# Mutating a nanobody against nucleoid-associated protein DEG43_13155

Target, DEG43_13155 from Actinomycetota: MNLGSILGAAQDMQAKVVESQQRLAAATVQGQSGGGAVQIDVNGGFQFQRVKIDPSVIDANDPEMLEDLILAALHDCSAQVEAAQSRENPVGGLDLGGLGGLGGLFGG

Starting nanobody, numbered sequentially along its chain: EVQLVESGGGLVQAGGSLRLSCAASGSITSRALIGWYRQAPGKQRVVVASINYKGKTIYSNSVKGRFTISRDNAKNTVYLQMNSLKPEDTAVYYCWLEDPTGEEYWGQGTQVTVSS

Backbone model:
Amino acid sequence: MNLGSILGAAQDMQAKVVESQQRLAAATVQGQSGGGAVQIDVNGGFQFQRVKIDPSVIDANDPEMLEDLILAALHDCSAQVEAAQSRENPVGGLDLGGLGGLGGLFGG
Amino acid sequence: EVQLVESGGGLVQAGGSLRLSCAASGSITSRALIGWYRQAPGKQRVVVASINYKGKTIYSNSVKGRFTISRDNAKNTVYLQMNSLKPEDTAVYYCWLEDPTGEEYWGQGTQVTVSS
């Protein structure tokens, strides 16, 4: 094992991470709550893109239902983005960013 | 942990009525949204009706005016009164609970069959 081989592997991994991030940014997932009463579109990079609210849950005299629904939909967005990121992980579950930990890179 | 137990399903003729009950138990937040989904054969599970802790309701358009959801907070029980039933209402009905953190809980389902 030599330094050139290590640098080549790191560069190849960096290219794969950039490609995966580009695919995630182009992929939209949706979180929802209340059976679809609140729907929030977000991409795999956590960029929020659209909110749709069913008018039946909009009540100026009782905003708490909508607030609870928005919070639940945001949590669902987080779960959907995390699932999409796991499907696009180019290093088979390596969570350390690869290039920041050379010892971790050899361990997988 | 949250448990949801449905009852009241069965066979009924078109135009008839059924009342479903869902008893919720366990570590239930007071702010939970509780309701009903249904799944017809070969279809996706879709929302029917839901009710929050203040009694505010949400209905799908297909059941508005025919179904009424209600809640007994003292018993942690939610009811779905289904009137003017149609064959297209035939489905497995699932009790469902969603807390504000987005956690969802599901019952095992109860079959509702509406014959023509």
């Amino acid at each position: 094992m030599n330094l050139g081989s290590i640098l080549g592997a790191a560069q190849d991994m960096q290219a794969k991470v950039v490609e995966s991030q580009q695919r995630l940014a182009a992929a939209t997932v949706q979180g929802q709550s209340g059976g679809g009463a609140v729907q929030i579109d977000v991409n795999g990079g956590f960029q929020f893109q659209r909110v749709k609210i069913d008018p039946s849950v909009i009540d100026a005299n009782d905003p708490e239902m909508l607030e609870d629904l928005i919070l639940a939909a945001l949590h669902d967005c987080s779960a959907q983005v995390e699932a999409a990121q796991s499907r696009e992980n180019p290093v088979g579950g390596l969570d350390l960013g690869g290039l920041g930990g050379l010892g971790g890179l050899f361990g997988g | 942990e949250v448990q949801l137990v449905e009852s009241g399903g069965g066979l009924v003729q078109a135009g008839g009525s059924l009342r479903l009950s869902c008893a919720a138990s366990g570590s239930i937040t007071s702010r939970a949204l509780i309701g009903w989904y249904r799944q017809a054969p070969g279809k996706q599970r879709v929302v029917v009706a839901s009710i929050n802790y203040k009694g505010k309701t949400i209905y799908s358009n297909s059941v508005k005016g025919r179904f009424t959801i209600s809640r007994d907070n003292a018993k942690n029980t939610v009811y779905l009164q289904m009137n003017s039933l149609k064959p297209e209402d035939t489905a497995v009905y699932y009790c469902w609970l969603e807390d504000p953190t987005g956690e969802e809980y599901w019952g095992q389902g109860t079959q509702v069959t509406v014959s023509s």

All structures and binding outcomes here are computed rather than measured.

## Trial 1: N52L, K56T, E98D

Q: Binder N52 and K56 rest against target M65, and K56 forms a salt bridge with target D59. Binder E98 touches target S33 and hydrogen-bonds to the G34 backbone. What do N52L, K56T and E98D do together?

A: The variant scores far below the starting design, which remains the current lead. It cannot be placed reliably on the target, and no single mutation can be blamed.

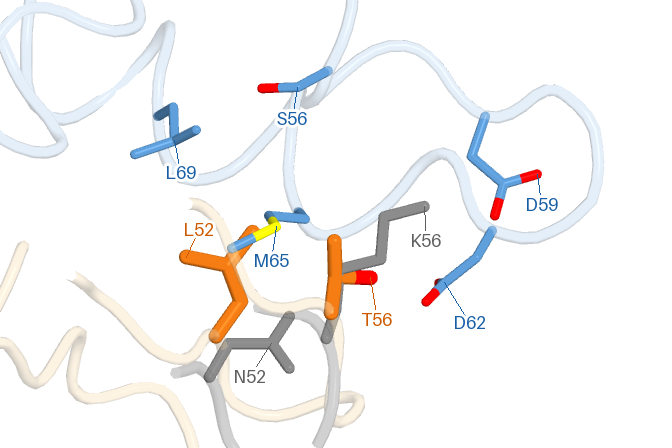
K56T and N52L are overlaid on the earlier pose near target D59, D62 and M65, with old side chains gray, new ones orange and target residues blue. In every panel, a dashed line is a polar contact in that particular model; a bond that most other predictions lack is treated as absent in the text.

## Trial 2: K56S

Q: What if K56S alone shortens the lysine that reaches target D59 and M65?

A: The modelled interface deteriorates sharply, leaving no dependable pose. In this design, the lysine may be an important anchor.

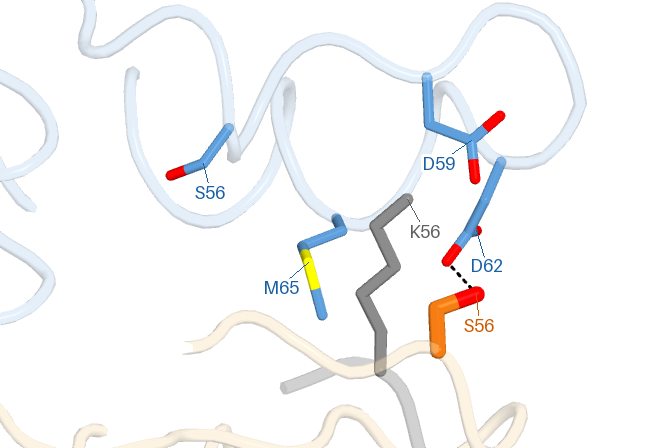
K56S is shown beside target D59, D62 and M65.

## Trial 3: K54Y

Q: Binder K54 forms salt bridges with target D62 and E64. How does K54Y fare?

A: It scores far below the current lead, and its placement is uncertain. A neutral ring probably cannot substitute for a positive charge beside these acids.

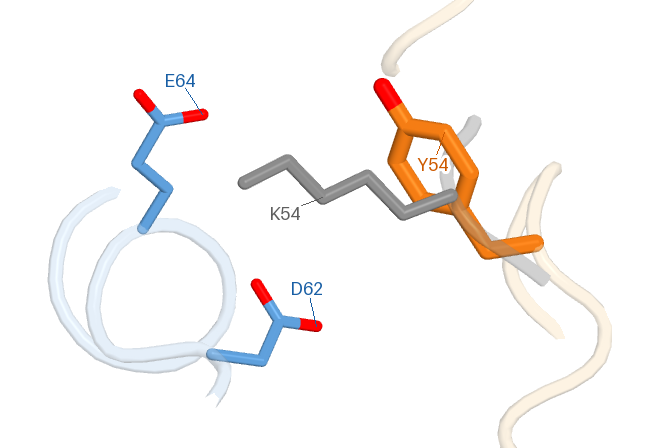
K54Y appears with target D62 and E64.

## Trial 4: N52S, D99L, G102A

Q: In the binder's CDR2 loop, N52 lies against target M65. In its CDR3 loop, D99 grazes target A72, and G102 grazes target A72 and H75. What follows from N52S, D99L and G102A?

A: The modelled interface improves, and all three mutations enter the current lead. S52 and L99 contact the target much as their predecessors do, while A102 settles against A72 and H75. Binder R31 gains packing with target D68, although binder Y37 leaves target G35 and binder Y53 loses its hydrogen bond to target E64.

Alanine's methyl group may fill a gap, and removing an aspartate may suit this acidic surface, but neither effect is isolated.

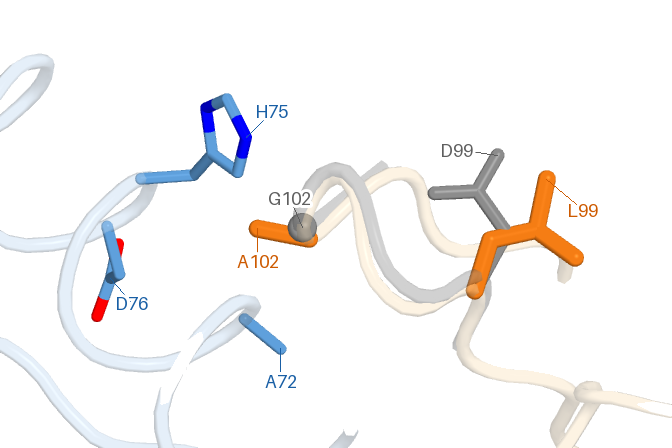
G102A and D99L are drawn with target A72, H75 and D76.

## Trial 5: T101I

Q: Binder T101, in CDR3, only brushes target H75. What does the more hydrophobic T101I do?

A: It scores below the current lead. I101 still only brushes H75, while binder K56 gains packing with target D59. These contacts do not explain the decline.

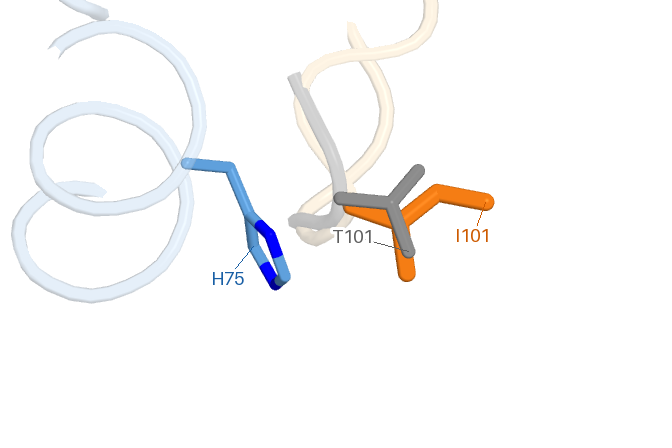
T101I is shown near target H75.

## Trial 6: K56R, E98S, A102Y

Q: Binder K56 now touches target M65, binder E98 holds target S33 and G34, and binder A102 meets target A72 and H75. How do K56R, E98S and A102Y fare?

A: The modelled interface deteriorates severely, with no trustworthy pose. Losing glutamate's reach or crowding position 102 could contribute, as could the arginine.

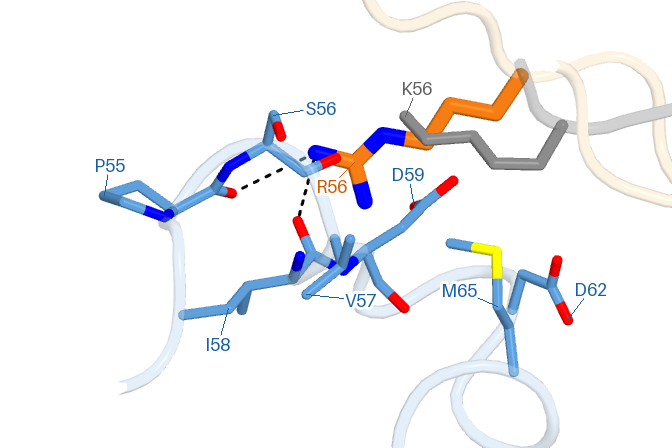
K56R appears with target residues including D59, D62 and M65.

## Trial 7: K56S

Q: With binder K56 resting on target M65, what does K56S do in the current lead?

A: This time it scores above the current lead and is carried forward. Binder S56 hydrogen-bonds to target D59 and D62 and fits against D62 and M65. Binder S52 also gains a hydrogen bond to D62, while binder K54 loses its salt bridge there.

The contrast with trial 2 shows that context matters. Plausibly, the nearby N52S lets both small hydroxyl side chains approach the acidic loop together.

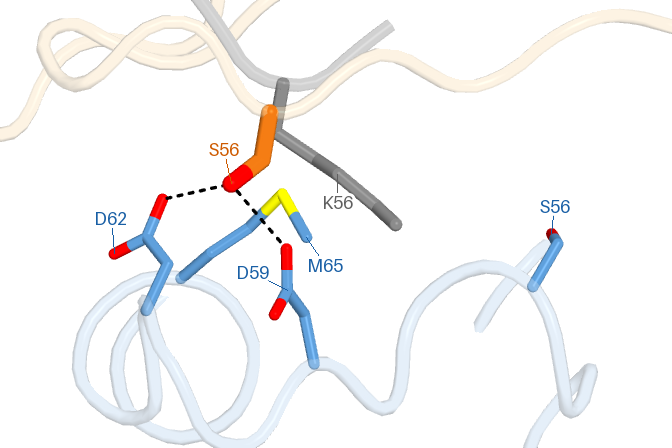
K56S is drawn with target D59, D62 and M65.

## Trial 8: E103R

Q: Binder E103, in CDR3, has no lasting contact with the target. Does reversing its charge with E103R matter?

A: The variant scores about level with the current lead and is not kept. Arginine finds no steady partner either, so the position is probably too remote.

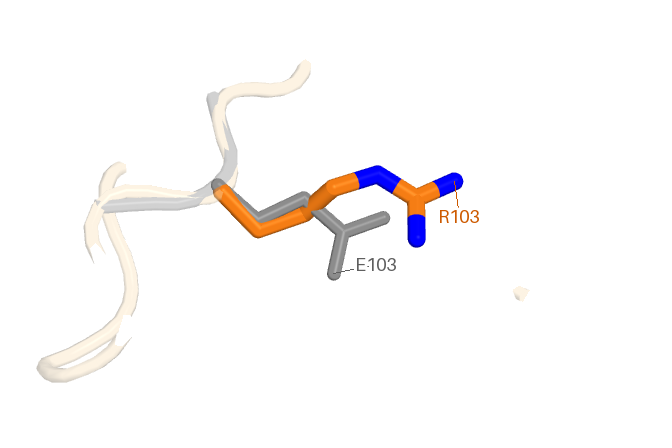
E103R is shown with no target residue close enough to draw.

## Trial 9: S56T

Q: Binder S56 hydrogen-bonds to target D59 and D62 and touches M65. What does the extra methyl of S56T do?

A: The modelled interface is essentially unchanged, and serine stays. Threonine keeps those contacts and adds packing against D59, suggesting that the shared hydroxyl is what counts.

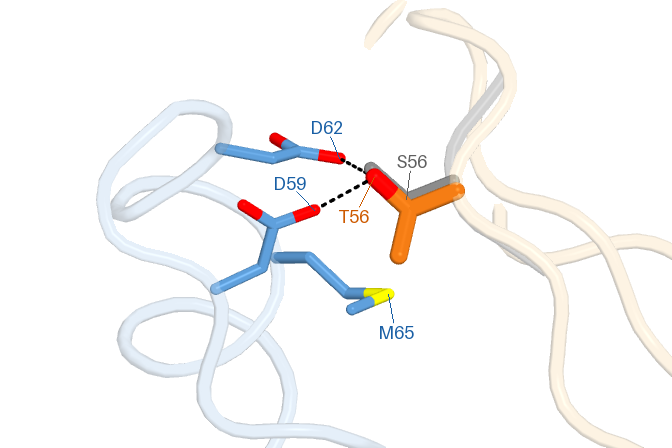
S56T appears beside target D59, D62 and M65.

## Trial 10: E98S, P100A, T101G

Q: Binder E98 engages target S33 and G34, and binder T101 skims target H75. Between them, P100 rests on target D68 and shares a backbone hydrogen bond with target A72. What happens with E98S, P100A and T101G?

A: The variant scores far below the current lead and has no reliable placement. Removing proline and adding glycine may loosen CDR3, while serine may be too short to reach G34.

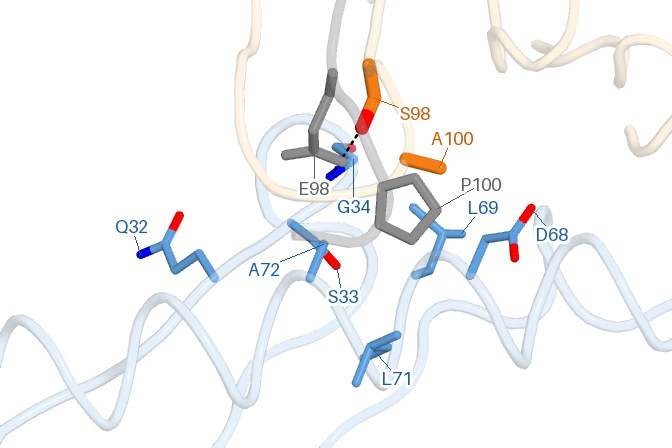
E98S and P100A are shown with target S33, G34, D68 and A72.

## Trial 11: A102F

Q: Binder A102 sits against target A72. How does the larger side chain of A102F fare?

A: The modelled interface deteriorates. F102 reaches target Q32 and D76 as well as A72, and binder K54 gains a hydrogen bond to the backbone of target N61. More contact need not help: the ring may shield polar groups from water without offering them hydrogen bonds.

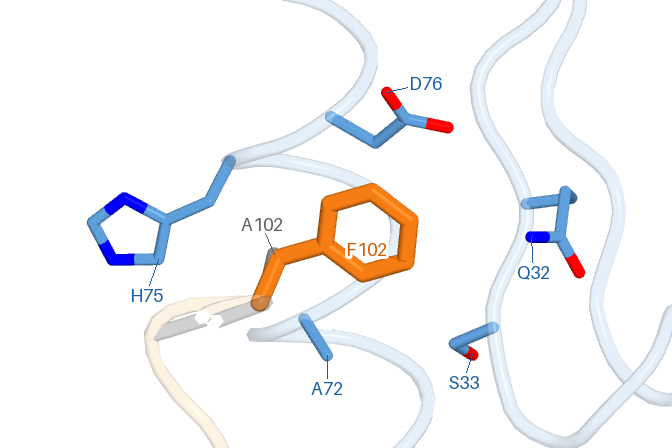
A102F is drawn with target Q32, A72, H75 and D76.

## Trial 12: R31H

Q: Binder R31, in CDR1, lies against target D68 and forms a salt bridge with it. What does R31H do?

A: The modelled interface improves, and H31 joins the current lead. Histidine touches and hydrogen-bonds to D68, while binder P100 gains contact with target L71. The compact ring may let the binder sit more snugly on this helix.

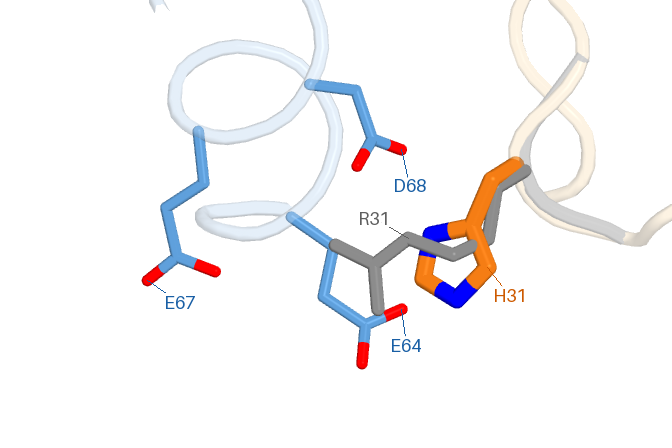
R31H appears with target E64, E67 and D68.

## Trial 13: K54R, I58V, E98P

Q: Binder K54 contacts target N61 and D62, binder I58 touches target V57, and binder E98 holds target S33 and G34. What comes of K54R, I58V and E98P?

A: The variant scores far below the current lead, with its pose unresolved. Proline cannot reproduce glutamate's side-chain hydrogen bonding, which makes E98P a suspect, though not an isolated one.

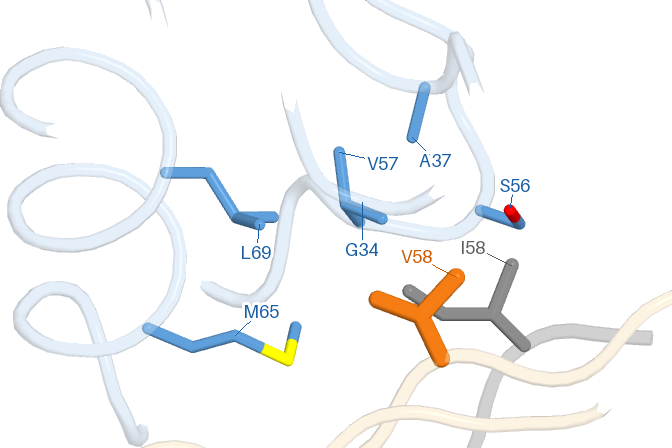
I58V is shown among target residues including V57 and M65.

## Trial 14: P100K

Q: Binder P100 lies against target D68 and L71, and its backbone bonds to that of target A72. What if P100K places a positive charge here?

A: The modelled interface deteriorates. K100 keeps the backbone bond and forms a salt bridge with D68, but no longer touches L71. Binder H31 loses its hold on D68, while binder A32, L33 and I58 gain packing. The lysine may displace histidine from their shared partner.

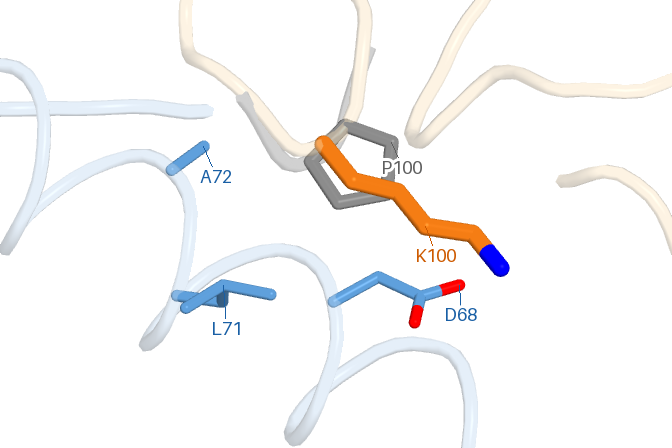
P100K is drawn beside target D68, L71 and A72.

## Trial 15: T101N

Q: Binder T101 makes only glancing contact with target H75. How does T101N compare?

A: It scores about even with the current lead, so threonine stays. Asparagine's contact is equally faint, consistent with an exposed position that accepts either polar residue.

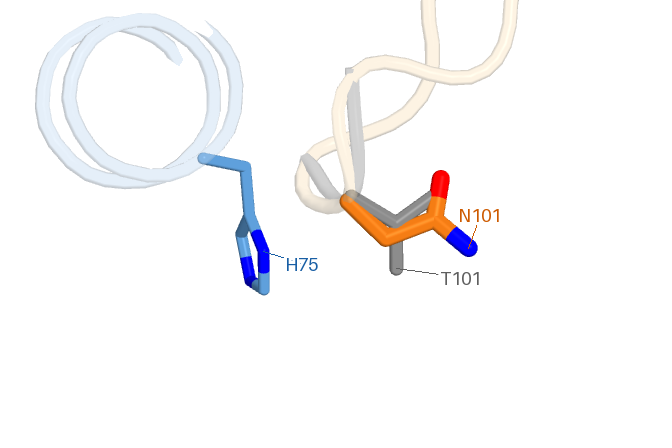
T101N appears near target H75.

## Trial 16: H31Y, S56N, I58L

Q: Binder H31 hydrogen-bonds to target D68, binder S56 does so to target D59 and D62, and binder I58 touches target V57. What do H31Y, S56N and I58L do?

A: The variant scores below the current lead. Y31 only grazes D68, N56 loses the hydrogen bond to D62, and binder P100 leaves target L71. L58 adds contacts with target S56 and M65, and binder A32 and L33 gain packing, apparently too little to offset those losses.

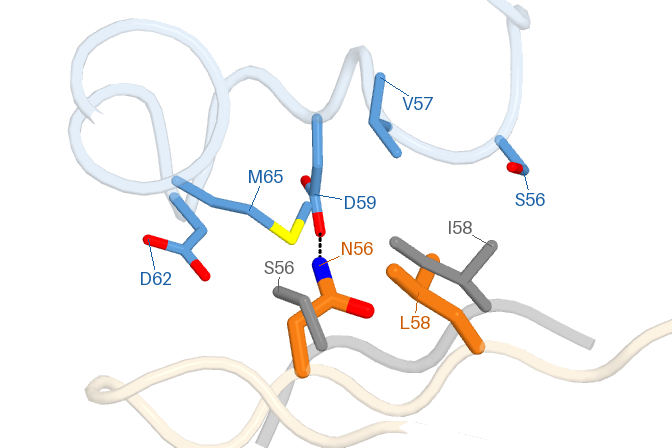
S56N and I58L are shown with target V57, D59, D62 and M65.

## The final design

The best design comes from trial 12 and carries R31H, N52S, K56S, D99L and G102A. It scores far above the start, with a confidently predicted interface.

Final sequence: EVQLVESGGGLVQAGGSLRLSCAASGSITSHALIGWYRQAPGKQRVVVASISYKGSTIYSNSVKGRFTISRDNAKNTVYLQMNSLKPEDTAVYYCWLELPTAEEYWGQGTQVTVSS

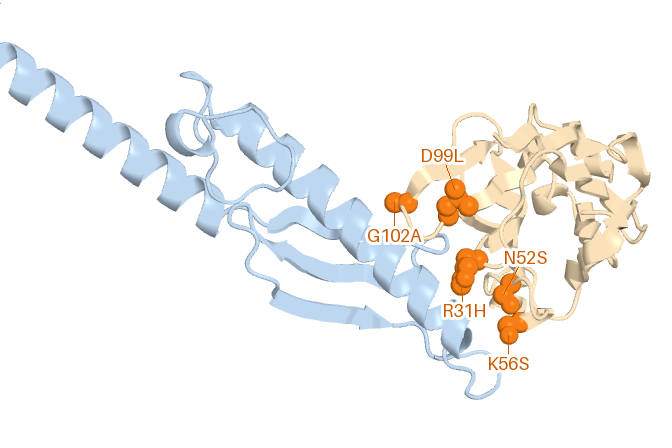
The final complex shows the target in pale blue and the binder in pale orange, with side chains that differ from the start as orange spheres.

## What this target wants from a binder

The predictions favor compact hydrogen-bonding side chains facing the target's acids: histidine at binder position 31 for D68, serine at 52 for D62, and serine or threonine at 56 for D59 and D62. Serine at 56 helps only once the trial 4 mutations are present.

They also favor modest nonpolar packing: binder P100 against target D68 and L71, binder A102 against target A72 and H75, and binder I58 against target V57. Binder W96 and V47 cover target G34 and G35, respectively, though neither is varied here.

Binder K54 and E98 look worth keeping. Every variant that alters either scores far lower, although E98 never changes alone. The predictions disfavor aromatic rings at binder positions 54 and 102, isoleucine at 101, and a lysine at 100 that may compete for target D68.